Designing a minibinder for a putative LuxR family regulator

The target, a putative LuxR family transcriptional regulator from Streptomycetaceae, or possibly one domain of it: MGPHQGAGQDEVAAGRVVGQHPGDPQRHDPLERLSPREREVLGLMAQGRSNANLAAELFVSDAAVNKHIGNIFAKLDLPADADGHRRVLAVLRFLGV

The starting design, a helical minibinder of 93 residues: SKSPEELLEEIFKELRKIKRILKKILKILPEEKFTRNIQAVDALFKHLREYAEEMKGKDEEKLRRHYLQVLSELREKTKKFQEYLEKLKAENA

Co-folded model of the target and the binder:
Amino acid sequence: MGPHQGAGQDEVAAGRVVGQHPGDPQRHDPLERLSPREREVLGLMAQGRSNANLAAELFVSDAAVNKHIGNIFAKLDLPADADGHRRVLAVLRFLGV
Amino acid sequence: SKSPEELLEEIFKELRKIKRILKKILKILPEEKFTRNIQAVDALFKHLREYAEEMKGKDEEKLRRHYLQVLSELREKTKKFQEYLEKLKAENA
Repeated sequence: MGPHQGAGQDEVAAGRVVGQHPGDPQRHDPLERLSPREREVLGLMAQGRSNANLAAELFVSDAAVNKHIGNIFAKLDLPADADGHRRVLAVLRFLGV
Repeated sequence: SKSPEELLEEIFKELRKIKRILKKILKILPEEKFTRNIQAVDALFKHLREYAEEMKGKDEEKLRRHYLQVLSELREKTKKFQEYLEKLKAENA
């Protein structure tokens, strides 16, 4: 009888690589899913620009800015809820290496 | 247990800590992305103050949950920026 096959004395596997995230955060930064235009919009939001300032700088209507922002939220997997919550979280996601 | 005001104070403390780390990184590695990160920290101060004012007297439980999420994510960012700074210091030592 092969008695020494149980060399797996490391069943201390509690911390078994729990780093699997559905948002793919450790692959690359989450901003890689954004188009260059969407990344530009997020960058201006991260400078504290208002929606009116965004519209003026991008030469688009306020409605188009809101559409761009909504697309950014969707691509960052932010919950569909109050805009203030999502804006803070989006800038938080911009913050990174 | 903690009030939204107490949580917001902790968030501001964490933002100041991240800003200090980013300035140290920028001294070693003067790249534009770290300048943009500093600007993003300043924007977070502004957006959080505006949100706090807007939510005054409204759903406190929802506000508490939001601040807890923000604080948790900020602490993860701080850890990553601190690790990056330590790597840069080791490479420059």

The site centres on a target helix bearing Val88, Val91, Leu92 and Phe94, followed by a loop of Leu95, Gly96 and Val97. Target Met45 to Gly48 form a neighbouring edge. The binder meets this surface with its second helix (Arg36 to Tyr51) and its third (Lys62 to Tyr84).

All structures and effects here are computed, and none is confirmed by experiment. Each mutant is built on and compared with the working design, the best so far. Residues belong to the binder unless labelled as the target's.

Do p.Asn37Tyr, p.Leu74Phe and p.Phe81Gln together impair binding to the target?

Prediction: Yes, severely. In the working design, Asn37 hydrogen-bonds to the backbone of target Gly96, Leu74 rests on target Leu92, and Phe81 covers the target loop. The mutant has no reliable modelled placement, so the loss cannot be traced to any one replacement.

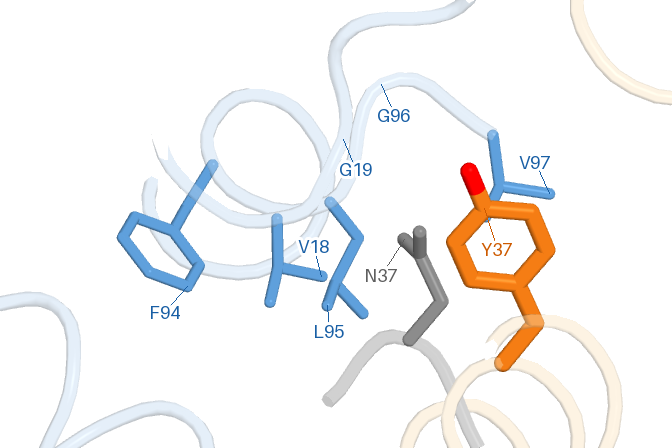
p.Asn37Tyr near target Phe94 to Val97, with the old side chain gray, the new one orange and target residues blue. Throughout, dashed lines are the polar contacts of just the one model drawn; the description keeps to bonds found in a majority of the models.

A quick check on p.Ala40Tyr, p.His66Thr and p.Tyr84Leu: gain, loss or wash?

Prediction: Loss. Ala40 sits close enough to target Ala46 for their backbones to hydrogen-bond. Tyrosine keeps the packing on target Phe94 and Leu95 but loses that bond, perhaps because its ring holds the helix away. Thr66 hydrogen-bonds to target His85 but gives up target Val88, and Leu84 loses target Val97.

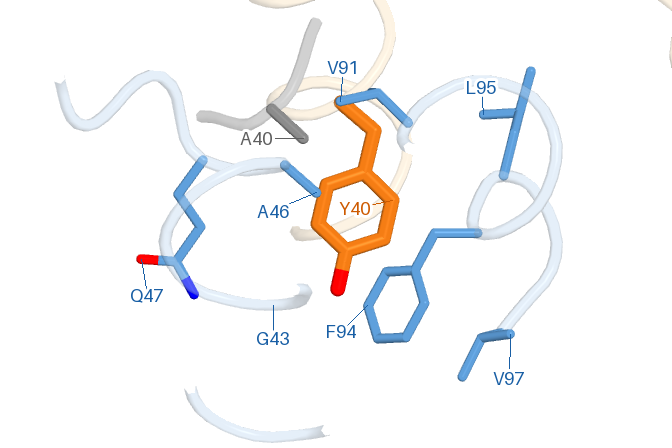
p.Ala40Tyr with target Ala46, Gln47, Phe94 and Leu95.

True or false: p.Asn37Ser with p.Lys77Trp makes a weaker binder.

Prediction: True, it becomes weaker. Both side chains change hydrogen-bond partners on the target backbone, position 37 from Gly96 to Leu95 and position 77 from Leu95 to Leu92. Tryptophan spreads over target Arg93, Leu95 and Gly96, but Phe81 and Tyr84 leave target Val97. The added surface apparently fails to repay the altered grip on the loop.

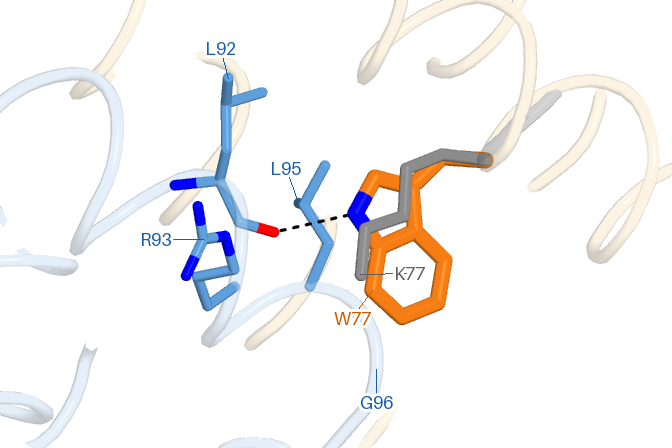
p.Lys77Trp with target Leu92, Arg93, Leu95 and Gly96, the old binder overlaid on the new pose.

How is the thermodynamic favourability of binding affected by p.Tyr51Ser and p.Tyr84Ser?

Prediction: It is essentially unaffected. The tyrosines lie at opposite ends of the interface, Tyr51 against target Gly84 and His85, and Tyr84 against target Val97. The serines lose nearly all of this, and the salt bridge from Lys62 to target Asp81 also goes, suggesting that these outer contacts contribute little. The starting sequence remains the working design.

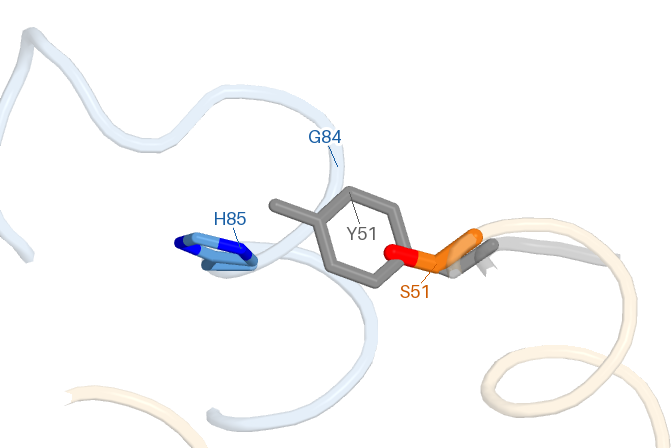
p.Tyr51Ser with target Gly84 and His85.

Does p.Asn37Phe, paired with p.Glu54Asp, impair binding?

Prediction: No, binding is left about intact. Phenylalanine cannot make asparagine's hydrogen bond to target Gly96, but it lies along target Phe94 to Val97, and that packing may compensate. Phe81 and Tyr84 lose target Val97, while position 54 stays out of steady contact. Neither replacement is kept.

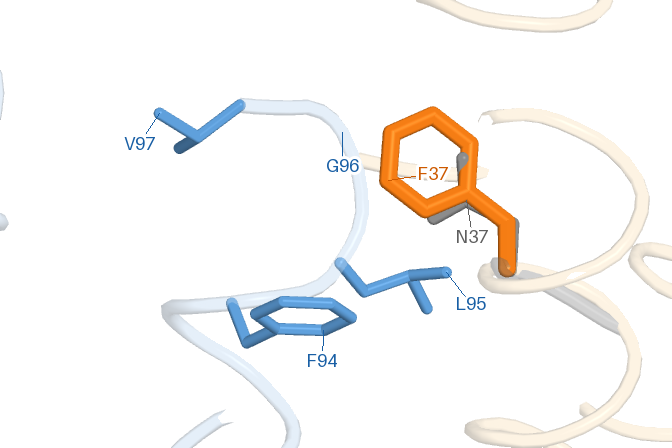
p.Asn37Phe with target Phe94 to Val97, the old binder overlaid on the new pose.

Gain, loss or wash for p.Asn37Ser, p.Leu44Tyr and p.Phe81Arg?

Prediction: A large loss. Leu44 normally nests among target Val88, Val91, Leu92 and Leu95, where a larger ring with a polar hydroxyl could fit poorly. However, the other replacements both change residues that hold the target loop, and no dependable pose emerges to separate their effects.

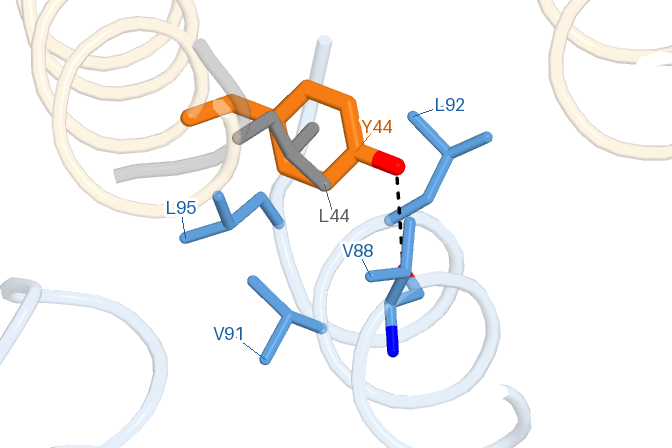
p.Leu44Tyr with target Val88, Val91, Leu92 and Leu95.

True or false: p.Leu74Phe and p.Phe81Tyr, both on the third helix, weaken the binder.

Prediction: True. Locally little seems amiss, since Phe74 still meets target Leu92, and Tyr81 keeps the loop packing while adding a hydrogen bond to the backbone of target Gly96. On the second helix, though, Arg36 loses target Phe94 and Ala43 loses target Ala46 and Gln47. Extra bulk on one helix may unseat the other.

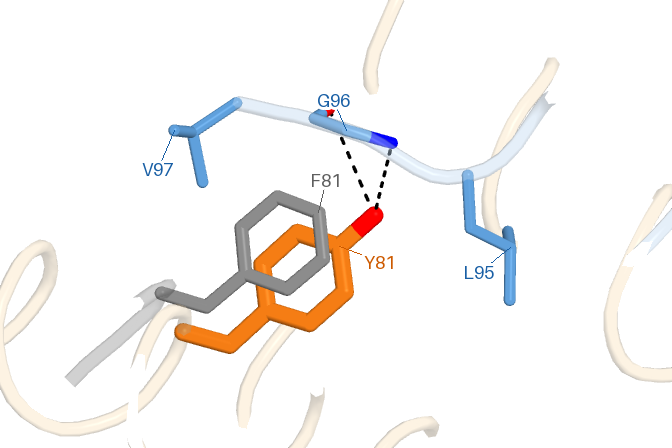
p.Phe81Tyr with target Leu95, Gly96 and Val97.

What happens to the favourability of binding with p.Leu48Lys and p.Leu74Phe?

Prediction: It goes down. Leu48 covers target Val88, a nonpolar surface ill suited to a charged side chain, and lysine makes no lasting contact. Phe74 reaches beyond target Leu92 to target Val88 and Leu95, but the binder shifts, Leu44 loses target Leu92 and the Ala40 backbone bond breaks. Either replacement could be responsible.

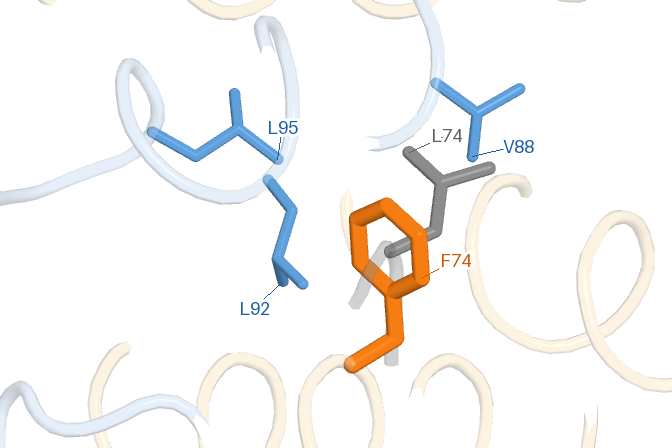
p.Leu74Phe with target Val88, Leu92 and Leu95.

Is binding impaired by p.Ile18Phe, p.Ala40Phe and p.Gln69Met?

Prediction: Yes, it is impaired. Phe18 newly reaches target Leu95 from the first helix, and Met69 touches target Leu89 as glutamine does. Phe40 packs against target Ala46, Gln47 and Phe94 but, like tyrosine there, forfeits the backbone bond, and Leu44 loses target Leu92. This suggests little room at position 40, although neither ring is tested alone.

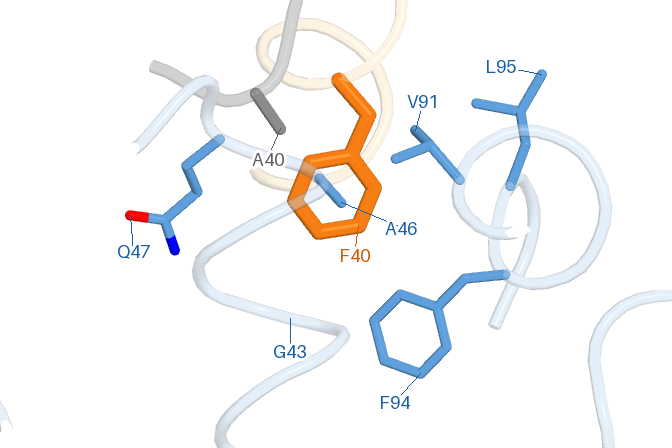
p.Ala40Phe with target Ala46, Gln47, Phe94 and Leu95.

Is p.Leu44Phe with p.Glu73Ala a gain, a loss or a wash?

Prediction: A large loss. Phe44 stays on target Val88, Val91 and Leu92 but loses target Leu95. Ala73 cannot form glutamate's salt bridge to target Arg93 and only grazes target Leu92. Lys46 and His47 also lose their hydrogen bonds to the backbone of target Gly48 and Met45, so crowding at the centre and the missing charge may both matter.

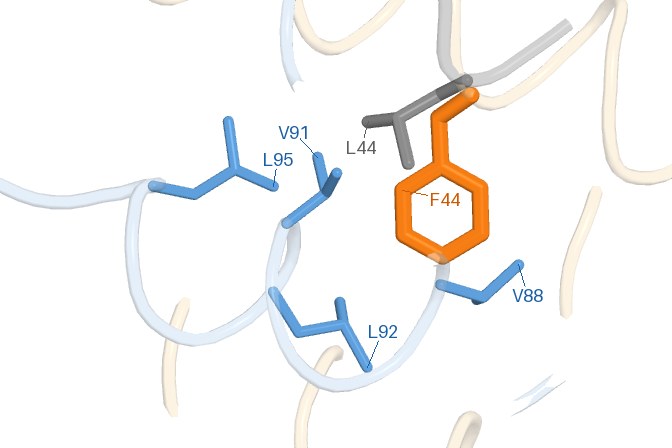
p.Leu44Phe with target Val88, Val91, Leu92 and Leu95.

True or false: p.His47Tyr, p.Glu60Lys and p.Phe81Gln make a weaker binder.

Prediction: False, it becomes stronger. His47, on the second helix, hydrogen-bonds to the backbone of target Met45 and leans on target Arg87. The longer tyrosine keeps both, adds hydrogen bonds to target Arg87 and the backbone of target Arg49, and packs on target Met45, Gly48 and Val91.

Position 60 makes no steady contact before or after, and Gln81 gives up most of phenylalanine's hold on the target loop. Tyr47 is therefore the likeliest source of the gain, though it is not isolated. All three replacements enter the working design.

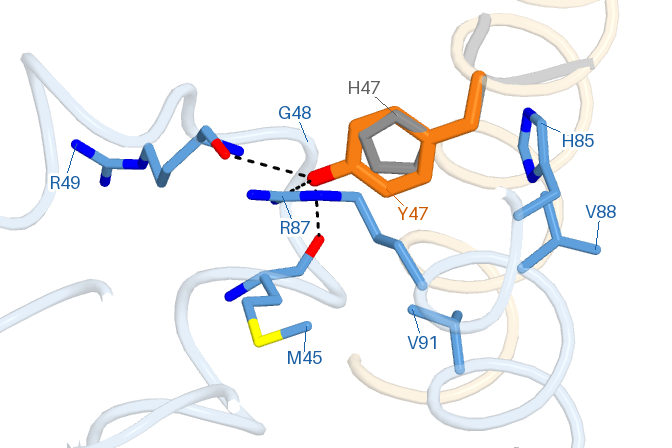
p.His47Tyr with target Met45, Gly48, Arg49, Arg87 and Val91, the old binder overlaid on the new pose.

How do p.Val41Met and p.Glu91Trp affect the favourability of binding?

Prediction: It goes down. Met41 touches target Leu95 just as valine does. Near the binder's end, Trp91 replaces a glutamate with no steady partner and engages target Gln20, His21 and Pro22, outside the main site. Meanwhile the Ala40 backbone bond is lost, and the outlying contacts apparently do not make up for it.

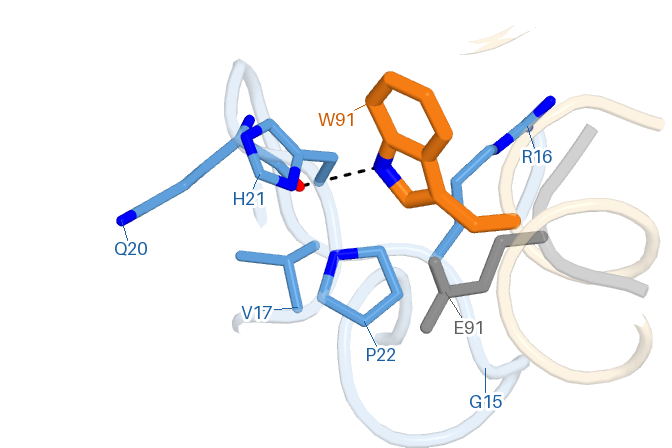
p.Glu91Trp with target Gln20, His21 and Pro22.

Do p.Tyr47Val and p.Glu73Asp impair binding?

Prediction: Yes, binding suffers. Valine touches target Arg87 and Val88 but has neither tyrosine's reach nor its hydroxyl, and the hydrogen bonds at position 47 vanish. Aspartate keeps the charge at position 73 yet loses the salt bridge to target Arg93, presumably because it is shorter. The pose moves, and both replacements are plausible causes.

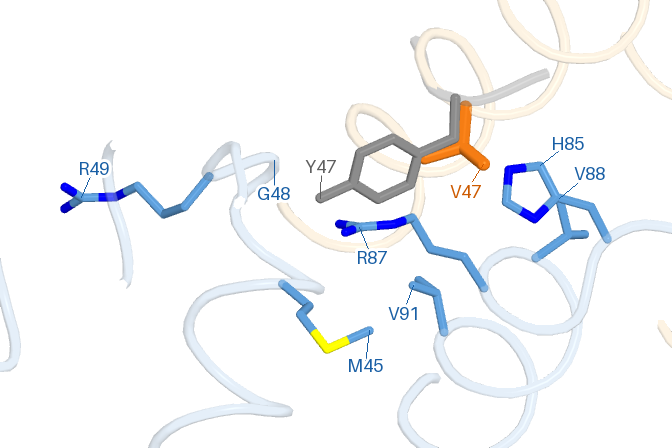
p.Tyr47Val with target Met45, Arg49, Arg87 and Val88.

A quick check on p.Asn37Thr and p.Gln39Asp: gain, loss or wash?

Prediction: A large loss. On the second helix, Thr37 still touches target Leu95 but lacks the hydrogen bond to target Gly96, without the broad packing that phenylalanine offers there. Asp39, like glutamine, only brushes the target near Ala46. The binder moves and Tyr47 loses its bond to target Arg87, but these changes do not fully explain the size of the drop.

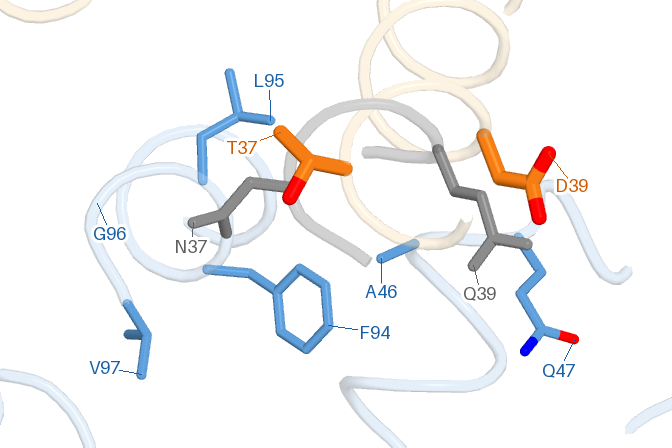
p.Asn37Thr and p.Gln39Asp with target Ala46, Gln47, Leu95 and Gly96.

True or false: p.Arg36Lys with p.Tyr84Lys weakens the binder.

Prediction: False; binding barely changes. Lys36 only skims target Gln47 and Phe94, whereas arginine rests on the latter. Tyr84 by now merely grazes target His21, and lysine finds no steady partner. Despite a shift in pose, both rim positions seem tolerant. The working design is unchanged.

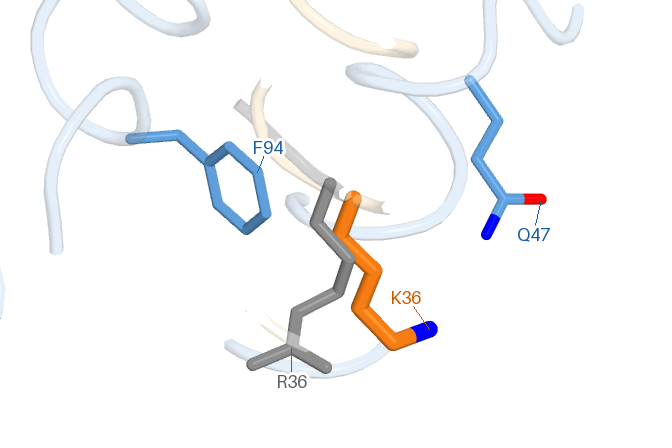
p.Arg36Lys with target Gln47 and Phe94.

How does the favourability of binding respond to p.Leu22His, p.Glu31Phe and p.Lys77Glu?

Prediction: It falls sharply. His22, on the first helix, loses a faint contact with target Leu95, and loop position 31 remains out of steady contact. Lys77 packs on target Leu92 and Leu95 and hydrogen-bonds to their backbones. Glutamate cannot donate to backbone carbonyls and may be repelled at this helix end, making it the leading suspect. The pose shifts, and Asn37 loses its bond to target Gly96.

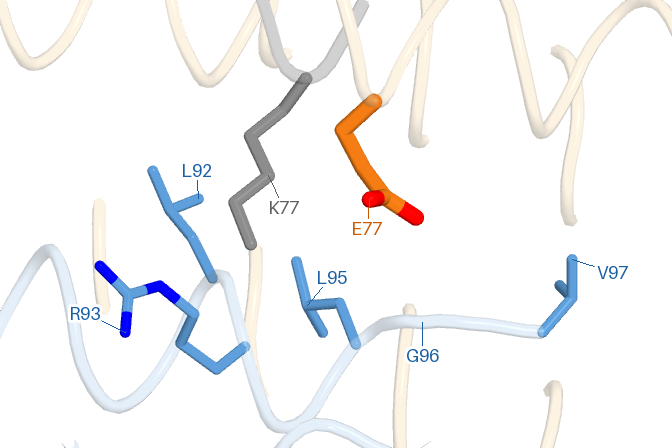
p.Lys77Glu with target Leu92, Leu95, Gly96 and Val97.

Do p.Ile25Met and p.Leu74Ile impair binding?

Prediction: No, they improve it. Position 25, on the first helix, has no steady target contact either way, and Ile74 meets target Leu92 as leucine does. The binder settles differently, bringing Asn37 against target Gly96, Tyr51 against target Ala82 and His66 into a hydrogen bond with target Asp81. Tyr47 loses its bond to target Arg87, and Lys77 its bond to target Leu92.

The direct contacts do not explain the gain, which may come from subtle repacking between the binder's helices. Both replacements join the working design.

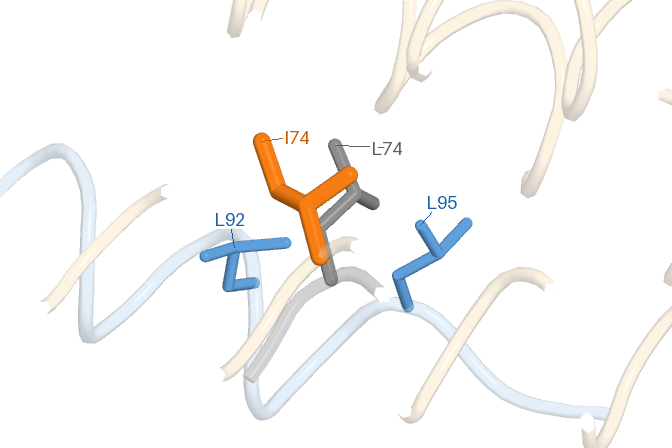
p.Leu74Ile with target Leu92 and Leu95.

Gain, loss or wash for p.Asn37Tyr, p.Lys46Thr and p.Lys77Trp?

Prediction: A large loss. Each replacement removes a hydrogen bond to the target backbone: at Gly96 for position 37, Gly48 for position 46 and Leu95 for position 77. Tyr37 packs on target Val18 and Leu95, Trp77 packs on target Leu95 and Val97, and Thr46 falls out of contact. The binder shifts, suggesting that the new rings cannot replace these polar anchors together.

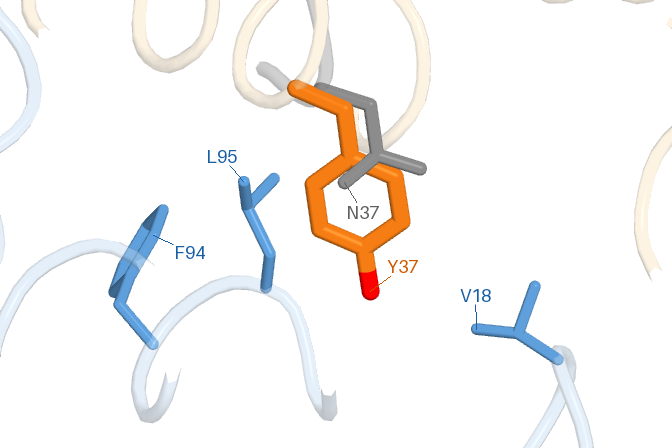
p.Asn37Tyr with target Val18, Phe94 and Leu95, the old binder overlaid on the new pose.

The best design overall carries p.Ile25Met, p.His47Tyr, p.Glu60Lys, p.Leu74Ile and p.Phe81Gln. It is predicted to bind far better than the start, with a confidently modelled interface in which Gln81 now hydrogen-bonds to the backbone of target Gly96.

Its sequence is: SKSPEELLEEIFKELRKIKRILKKMLKILPEEKFTRNIQAVDALFKYLREYAEEMKGKDKEKLRRHYLQVLSEIREKTKKQQEYLEKLKAENA

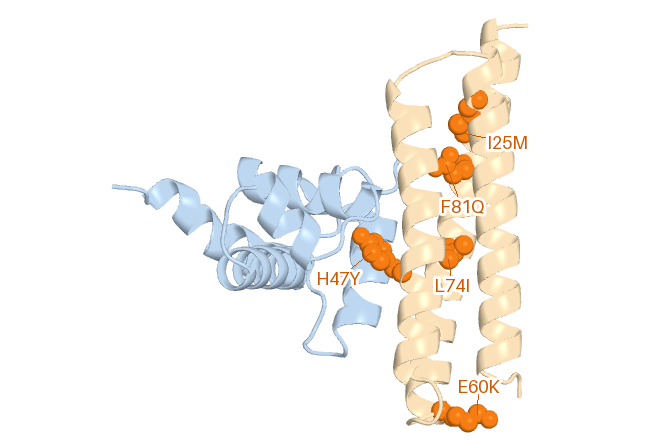
The whole final complex, with the target pale blue, the binder pale orange and side chains that differ from the start as orange spheres.

What does this target want from a binder? Every mutant combines replacements, so the preferences are inferred. At the centre, the predictions favor aliphatic side chains over target Val88, Val91, Leu92 and Leu95: Val41, Leu44, Leu48 and Ile74. They also favor a small Ala40, which lets the backbone approach target Ala46.

Around that core, they favor side chains that hydrogen-bond to the target backbone: Tyr47 to Met45 and Arg49, Lys46 to Gly48, Lys77 to Leu95, and Asn37 to Gly96, although phenylalanine appears tolerated at 37. Glu73 supplies the length and charge to pair with target Arg93. Positions 36, 51 and 84 look forgiving, and 81 need not be aromatic.

The predictions argue against aromatic rings at 40, 44 and 74, lysine at 48, shorter side chains at 47 and 73, glutamate or tryptophan at 77, and serine, threonine or tyrosine at 37. They give no reward for outlying contacts gained at the expense of the close fit at the centre.